The binder covers a largely greasy surface where a helical stretch of the target runs alongside the exposed edge of a β-sheet. That target is a Methanocella protein described as a distant relative of homeotic protein bithoraxoid, and the binder is a 65-residue minibinder.

Target sequence: MAGAIEKLDKVLNDLRGSGDIKALAIVSRDGLLITSNMPGDVHAETFAIMAATMLGAAETATLEMNQGVPDRLIVETDESKLVIMGAGERAMLVLIAGSRAGLGSIIVEMDNAIAKIRDILSENKK

Starting binder: MRVIVKFDGPFSEEVRRGIRLLAEAAAVFVRRFGAKSANIRFEFRDERGRLRPVRLRVEVEEAEQ

Co-folded model of the target and the binder:
């Protein structure tokens, strides 16, 4: 139990060091910020709500089509890439990268991080 | 701010509502990063087990004051 947030912080620090990554957050599916690794003037709580809303809306759309839940949501602009991936049933991993960052390598690194996040969160049984 | 959403496919009104909510949330992100548009995608499996992408484009226009 003790140090779960510290372990999650380490996962984000390691992931950020692996590439051109601008911001990271672990967010509950209801939009509560669990922890983040973001540049100074970023409002992480607002970002967490935005990310949860986007993934939830995508899940609502797929559910209404009698389909499975999407694995990931990708938003690409000229300036940046936003990738949202589920991290178990209760959380998600949110990543912002530069526009030149390789999306394929980002997804591989996020998958690795998600496995660690799921393990850490499952250790906190009530 | 006006949000223009383009997407393909004959979808029910409930699916279109979910897509519109996604687009409006994404528009906040688009504006925050100084962009005017974004391409959004996610994937699901249809009734036959085929992986189907959903793609939409969001464009954000500034409204006159």
């Amino acid at each position: 139990m003790a140090g779960a947030i510290e372990k999650l912080d380490k996962v984000l620090n390691d992931l950020r060091g692996s590439g051109d990554i601008k911001a990271l957050a672990i967010v509950s599916r209801d939009g509560l910020l669990i922890t983040s690794n973001m540049p100074g003037d970023v409002h992480a709580e607002t970002f967490a709500i935005m990310a949860a809303t986007m993934l939830g809306a995508a899940e609502t759309a797929t559910l209404e089509m009698n389909q499975g839940v999407p694995d990931r949501l990708i938003v690409e602009t000229d300036e940046s890439k936003l990738v949202i991936m589920g991290a178990g049933e209760r959380a998600m991993l949110v990543l912002i990268a530069g526009s030149r960052a390789g999306l394929g390598s980002i997804i591989v690194e996020m998958d690795n991080a998600i496995a660690k996040i799921r393990d850490i969160l499952s250790e906190n049984k009530k | 701010m006006r949000v223009i959403v383009k997407f393909d496919g004959p979808f029910s009104e409930e699916v279109r509502r979910g897509i519109r909510l996604l687009a409006e949330a994404a528009a906040v992100f688009v504006r925050r990063f100084g962009a005017k548009s974004a391409n959004i995608r996610f994937e699901f499996r249809d009734e036959r087990g085929r992986l189907r992408p959903v793609r939409l484009r969001v464009e954000v226009e500034e409204a006159e004051q």

The binder's first helix lies across target Met50, Met54 and Met65, while its second strand pairs with the sheet edge at target Ile74 and Glu76. Each round mutates the best binder so far, called the parent. All structures and binding outcomes here are computed, and none has been measured.

Problem: Hypothetically, would F44Y+L56I make the starting binder worse or better at binding?

Solution: Better, by prediction, and this becomes the parent. On the binder's second strand, Tyr44 keeps the old phenylalanine's packing against target Thr62 and Met65 but loses Gln67. Position 56, on the third strand, has no lasting contact with the target before or after. These contacts do not explain the gain.

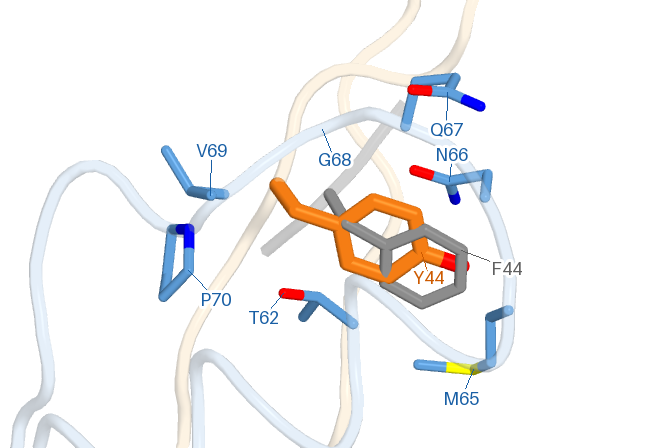
F44Y near target Thr62, Met65 and Gln67, with the old side chain gray, the new one orange and the target's residues blue. Each close-up shows one of several predicted models, with close polar atoms joined by dashes; the text counts only contacts that most of the models share.

Problem: What would you expect F29V+F42Y to do to binding strength, if anything?

Solution: Probably weaken it, so the parent stays. Shrinking Phe29 on the binder's helix gives up target Val75 and Thr77, keeps Met50 and Leu82, and adds Met54. On the second strand, Tyr42 meets the same target residues as phenylalanine: Ala58, Thr62, Pro70 and Leu73. Either the lost ring or a hydroxyl in greasy surroundings could be the cost.

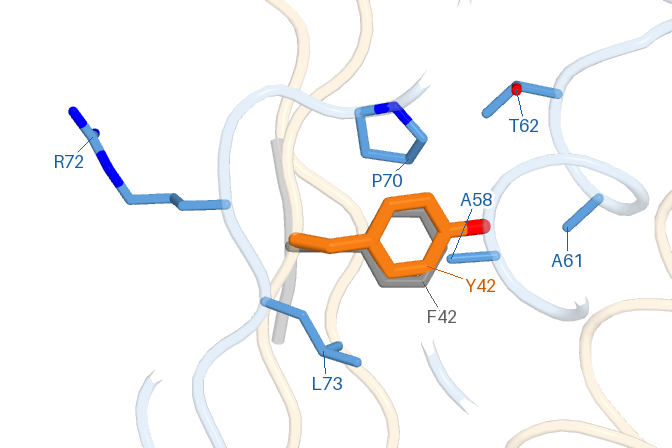
F42Y beside target Ala58, Thr62, Pro70 and Leu73.

Problem: Would the L21F+F33Y variant outcompete the parent for the target?

Solution: Plausibly not; the prediction is a tie, and the parent stays. Along the binder's helix, Phe21 rests on target Ala57, which leucine only grazes. Tyr33, however, loses target Ile96 and only brushes Phe47, where phenylalanine packs against both. The gain and loss may cancel.

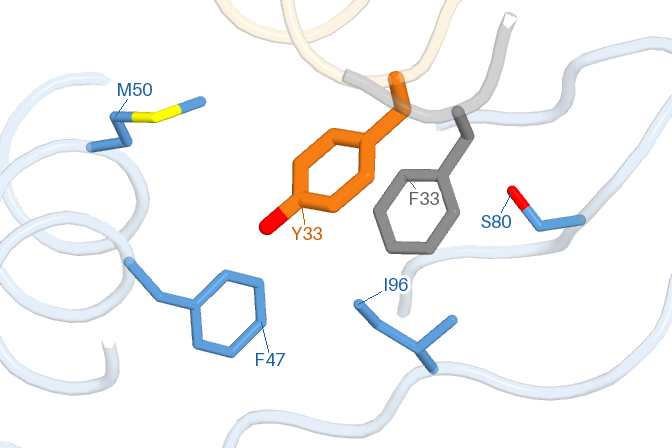
F33Y with target Phe47 and Ile96.

Problem: Would L22W+A26F make binding worse or better?

Solution: Worse, in the model, and both are dropped. In the middle of the binder's helix, Trp22 keeps target Met54 but trades Ala58 and Leu73 for Thr53 and Ala57. Phe26 reaches target Met50, Met54 and Val75, where alanine hardly touches Met54. Meanwhile binder Glu14, Ala25 and Phe33 each lose a contact, suggesting that the added bulk shifts the helix.

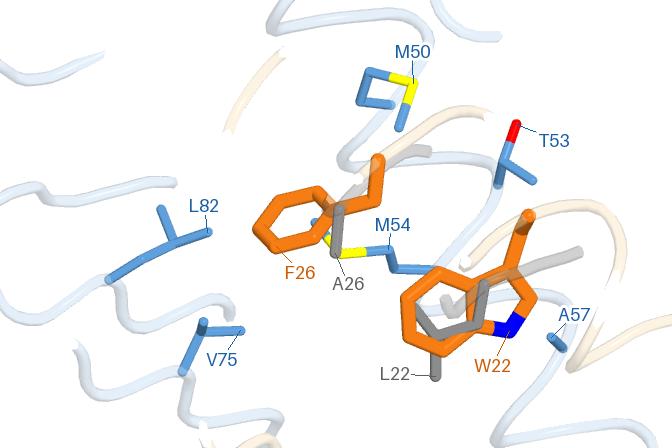
L22W+A26F near target Met50, Met54 and Val75, with the old binder overlaid on the new pose.

Problem: What, if anything, should A35I+E43L do to binding?

Solution: Probably nothing, so neither is kept. In the loop after the binder's helix, Ile35 adds target Glu79 to an existing contact with Thr77. On the second strand, Leu43 packs against target Arg72 and forms backbone hydrogen bonds with Asp71 and Arg72, which glutamate only skims in this parent. Binder Phe33 loses target Ile96, perhaps offsetting these gains.

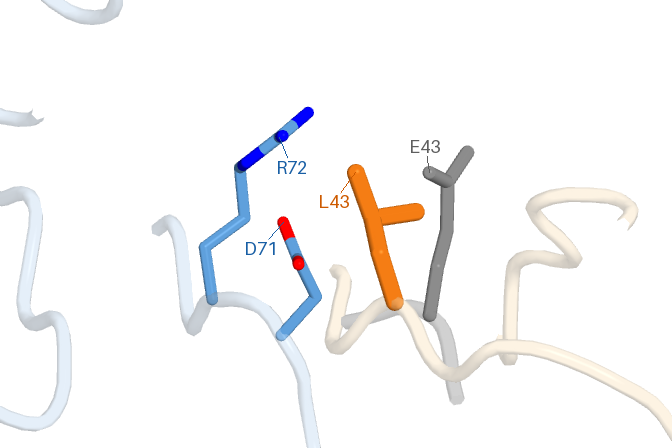
E43L beside target Asp71 and Arg72.

Problem: Would V15F+A26I win the target away from the parent?

Solution: No, it is predicted to lose badly and is discarded. In the parent's helix, Val15 sits against target Glu64 and Met65, and Ala26 lies just within reach of Met54. The variant cannot be placed reliably on the target, so its contacts are unknown. Crowding by either larger side chain is a reasonable guess.

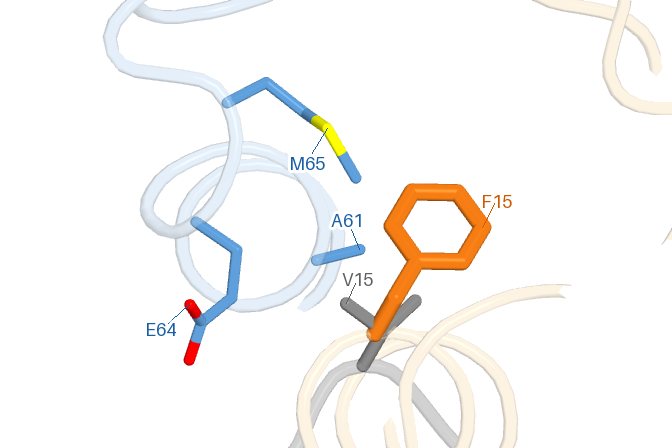
V15F with target Ala61, Glu64 and Met65.

Problem: In principle, would I40V+F42M make a worse binder or a better one?

Solution: A better one, as computed, and it becomes the parent. On the binder's second strand, Val40 retains the contact with target Val75. Met42 keeps target Ala58, Thr62 and Leu73, swapping Pro70 for Ala61. Next door, binder Glu43 gains a backbone hydrogen bond and a salt bridge to target Arg72. Slimmer side chains may let the strands pair more closely.

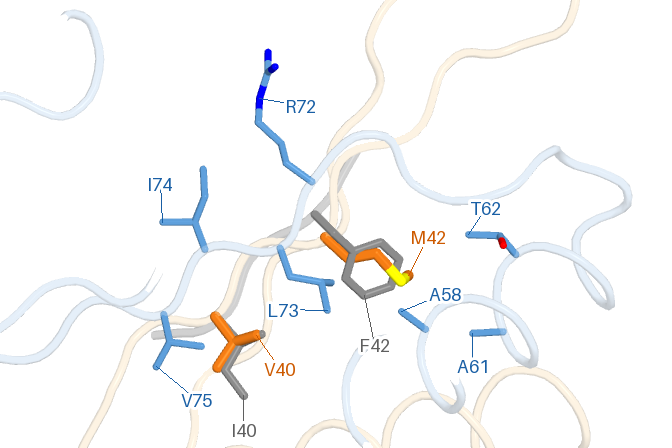
I40V+F42M among target Ala58, Ala61, Thr62, Leu73 and Val75.

Problem: How would you expect E43K+L51R to affect binding strength?

Solution: It probably weakens it greatly, so the parent stays. Binder Lys43 loses glutamate's salt bridge to target Arg72 and its backbone hydrogen bonds to Asp71 and Arg72. On the third strand, Arg51 replaces leucine's packing against target Asp71 with a salt bridge. That new pairing apparently cannot make up for the damage, which may come from putting a positive charge beside Arg72.

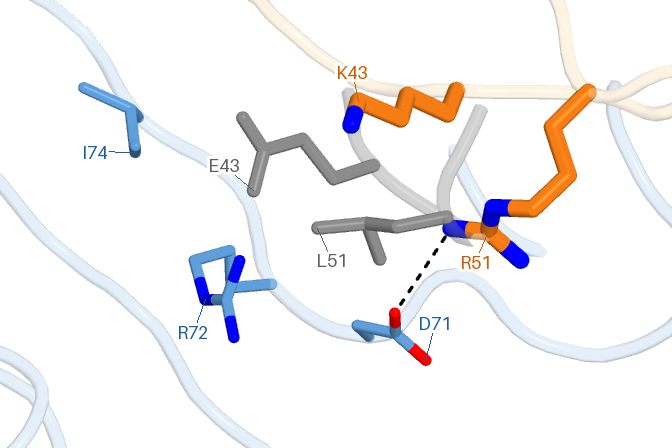
E43K+L51R near target Asp71 and Arg72.

Problem: Would R17M+A26F+L51T outcompete the parent?

Solution: No, the prediction puts it far behind, and it is set aside. In the parent, helix residues Arg17 and Ala26 only graze target Thr60 and Met54, respectively, while Leu51 rests on target Asp71. The variant has no dependable modelled position. Enlarging position 26 again accompanies a loss, though it never changes alone.

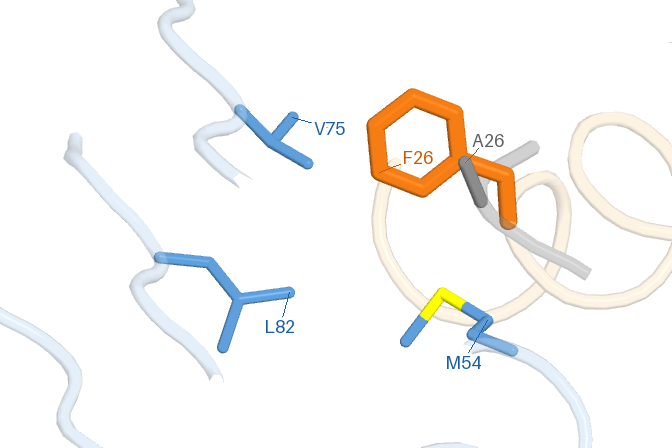
A26F with target Met54, Val75 and Leu82.

Problem: Hypothetically, would M42S+E43L+E47M leave binding worse or better?

Solution: Much worse, by prediction, so none is kept. Binder Ser42 barely reaches the target's Ala58, Thr62 and Leu73, which methionine packs against. Leu43 preserves the backbone hydrogen bonds but loses the salt bridge to target Arg72. Loop position 47 only brushes target Gln67 either way. Since E43L is tolerated alongside A35I in an earlier parent, the small, polar serine is the likelier suspect.

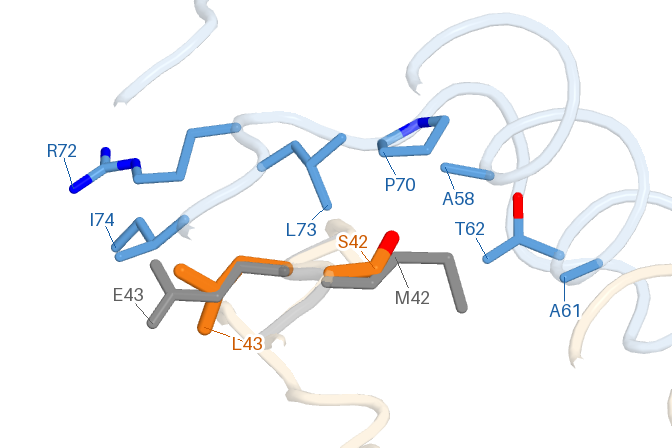
M42S+E43L near target Ala58, Thr62, Arg72 and Leu73.

Problem: What would you expect from V15I+V40L?

Solution: Probably weaker binding, and the parent stays. Binder Ile15 still meets target Glu64 and Met65, and Leu40 still meets Val75. Elsewhere, binder Met42 loses target Ala61 while Leu22 gains Ala58. Each mutation adds a carbon without finding a new partner, which hints at limited room, but the contacts give no clear cause.

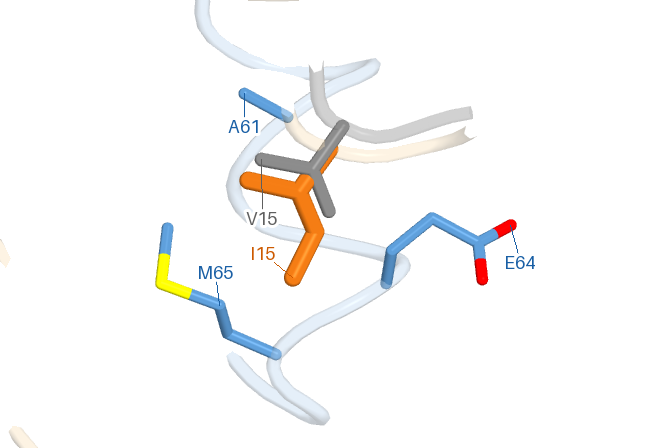
V15I beside target Ala61, Glu64 and Met65.

Problem: Would R32H+R45Y beat the parent to the target?

Solution: No, plausibly it would lose, so both are dropped. Late in the binder's helix, His32 hydrogen-bonds to target His43 and packs on Phe47, where arginine only skims Thr46. On the second strand, Tyr45 exchanges arginine's salt bridge to target Asp71 for a backbone hydrogen bond, also removing a like charge near Arg72. Binder Glu43, Tyr44 and Leu51 all lose some packing, so a loosening of this end may outweigh the gains.

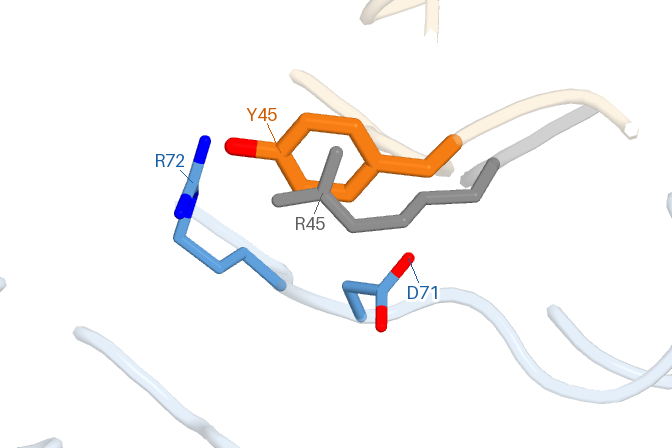
R45Y with target Asp71 and Arg72.

Problem: Would L21I+L22I make this binder worse at binding, or better?

Solution: Better, in the model, and it becomes the parent. Binder Ile21 settles onto target Ala57, which leucine hardly reaches. Ile22 keeps target Met54 and trades Leu73 for Ala57 and Ala58. Farther along the helix, Ala26 gains target Val75 and Phe29 gains Thr77 and Ile96, although Ala25 and strand residue Arg41 each lose a packing contact. Branching closer to the backbone may suit the shallow surface over the target's alanines.

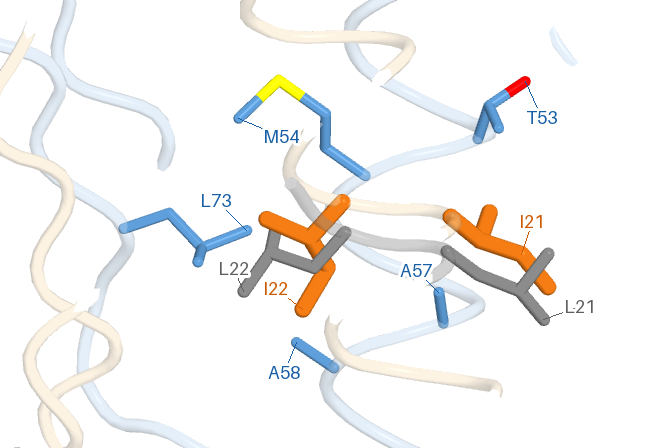
L21I+L22I against target Met54, Ala57 and Ala58.

Problem: What do you expect F29Y+E47S to do to binding, if anything?

Solution: Probably nothing, and the parent stays. Binder Tyr29 keeps all of phenylalanine's partners, adds target Phe47 and hydrogen-bonds to Ser80. Loop residue Ser47 makes the same backbone hydrogen bond to target Gln67 as glutamate. The new bond at Ser80 may only repay the cost of taking a hydroxyl out of water.

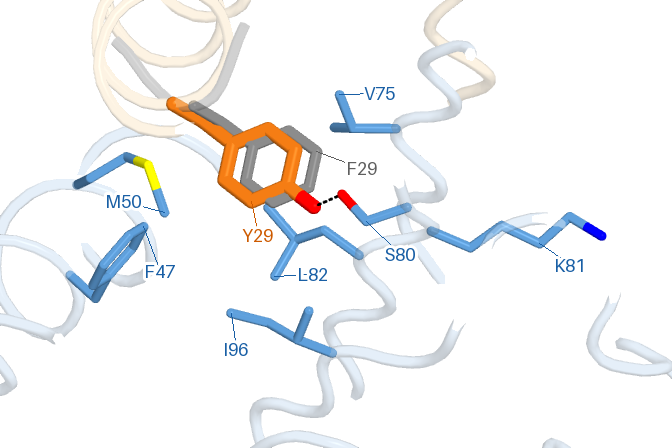
F29Y among target Phe47, Met50, Val75, Ser80 and Leu82.

Problem: Would the E14A+G18Q+M42V variant outcompete the parent?

Solution: Yes, plausibly it would, and it becomes the parent. On the binder's helix, Ala14 still touches target Glu64 but no longer sets a negative charge beside it. Gln18 lies across target Ala57, Thr60 and Ala61, where glycine only grazes Ala57. Val42 keeps target Ala58 and Leu73 and exchanges Ala61 and Thr62 for Pro70, while binder Val40 gains Leu73 and Val54 gains Met65. Less repulsion, a filled gap and valine's liking for strands could each contribute.

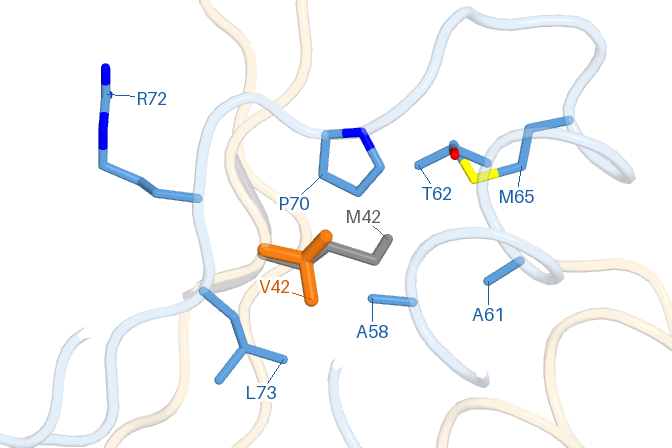
M42V near target Ala58, Pro70 and Leu73.

Problem: Hypothetically, would F29Y+E62P make binding worse or better?

Solution: Neither, as computed, so the parent stays. Binder Tyr29 matches phenylalanine's packing and again hydrogen-bonds to target Ser80. Position 62, near the binder's tail, makes no sustained contact with the target as glutamate or proline.

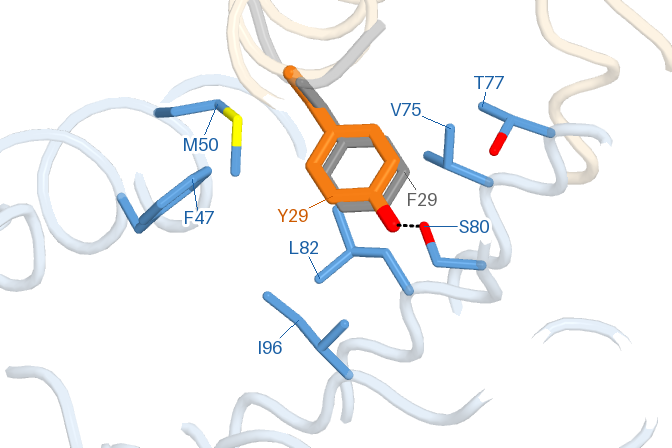
F29Y with target Phe47, Thr77, Ser80 and Ile96.

Problem: What change in binding would you expect from F29Y+A35R+S37V?

Solution: Probably none, and nothing is carried forward. Binder Tyr29 bonds to target Ser80 but loses Thr77 and Ile96. Arg35 keeps alanine's contact with target Thr77 and adds salt bridges to Asp78 and Glu79, though bridges on a loop may be too exposed to count for much. At the start of the second strand, position 37 only brushes target Glu76 and Thr77 as either serine or valine.

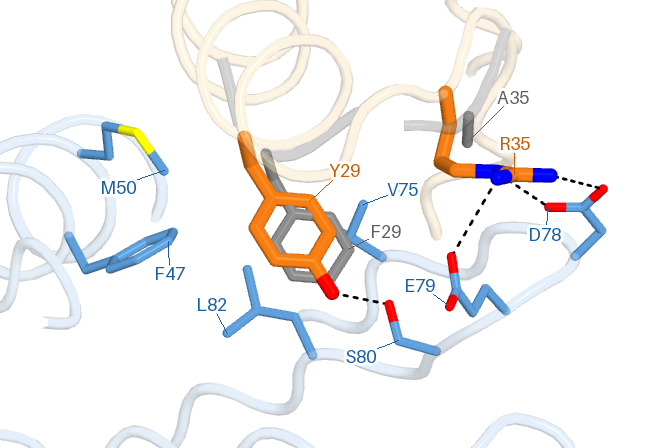
F29Y+A35R near target Asp78, Glu79 and Ser80.

Problem: Would F29Y+S37V outcompete the parent?

Solution: Plausibly not; they are predicted to be evenly matched, and the parent stays. Binder Tyr29 again gains the bond to target Ser80 while losing Thr77 and Ile96, and Val37 remains at the fringe. The outcome is alike with and without A35R, so its salt bridges bring no evident benefit.

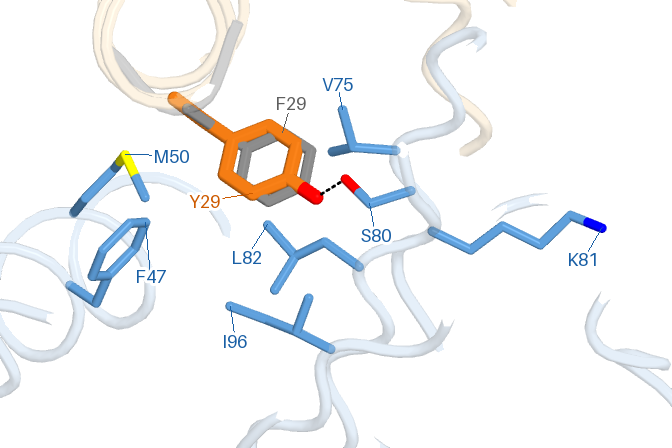
F29Y beside target Phe47, Val75, Ser80 and Leu82.

The best design overall comes from the E14A+G18Q+M42V round. Relative to the start it carries E14A+G18Q+L21I+L22I+I40V+F42V+F44Y+L56I. It is predicted to bind far better, with a confidently modelled interface.

Final binder: MRVIVKFDGPFSEAVRRQIRIIAEAAAVFVRRFGAKSANVRVEYRDERGRLRPVRIRVEVEEAEQ

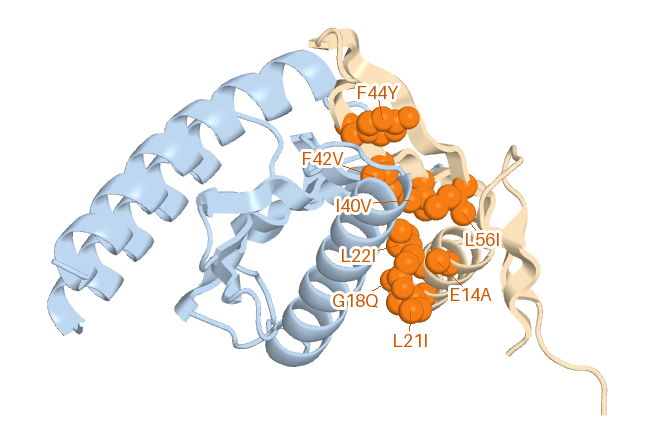
The whole final complex, with the target pale blue, the binder pale orange and the side chains that differ from the start as orange spheres.

So what does this target want? Every round changes several residues, so the individual preferences are inferences. Along the binder's helix, the predictions favor a close, mostly hydrophobic fit: alanine at 14 beside target Glu64, valine at 15 on Met65, glutamine at 18 over Ala61, and isoleucines at 21 and 22 over Ala57. Position 26 looks best left as alanine. Position 29 appears to need an aromatic ring among target Phe47, Met50, Val75 and Leu82, with tyrosine offering no advantage over phenylalanine.

Along the second strand, they favor intact backbone pairing with the target's sheet edge, compact hydrophobic residues at 40 and 42 against target Leu73 and Val75, and tyrosine at 44 against Thr62 and Met65. Binder Glu43 and Arg45 complement the charges of target Arg72 and Asp71, respectively. The predictions argue against extra bulk at 15 or 26, tryptophan at 22, serine at 42 and lysine at 43, and they give no reward for added salt bridges at 35.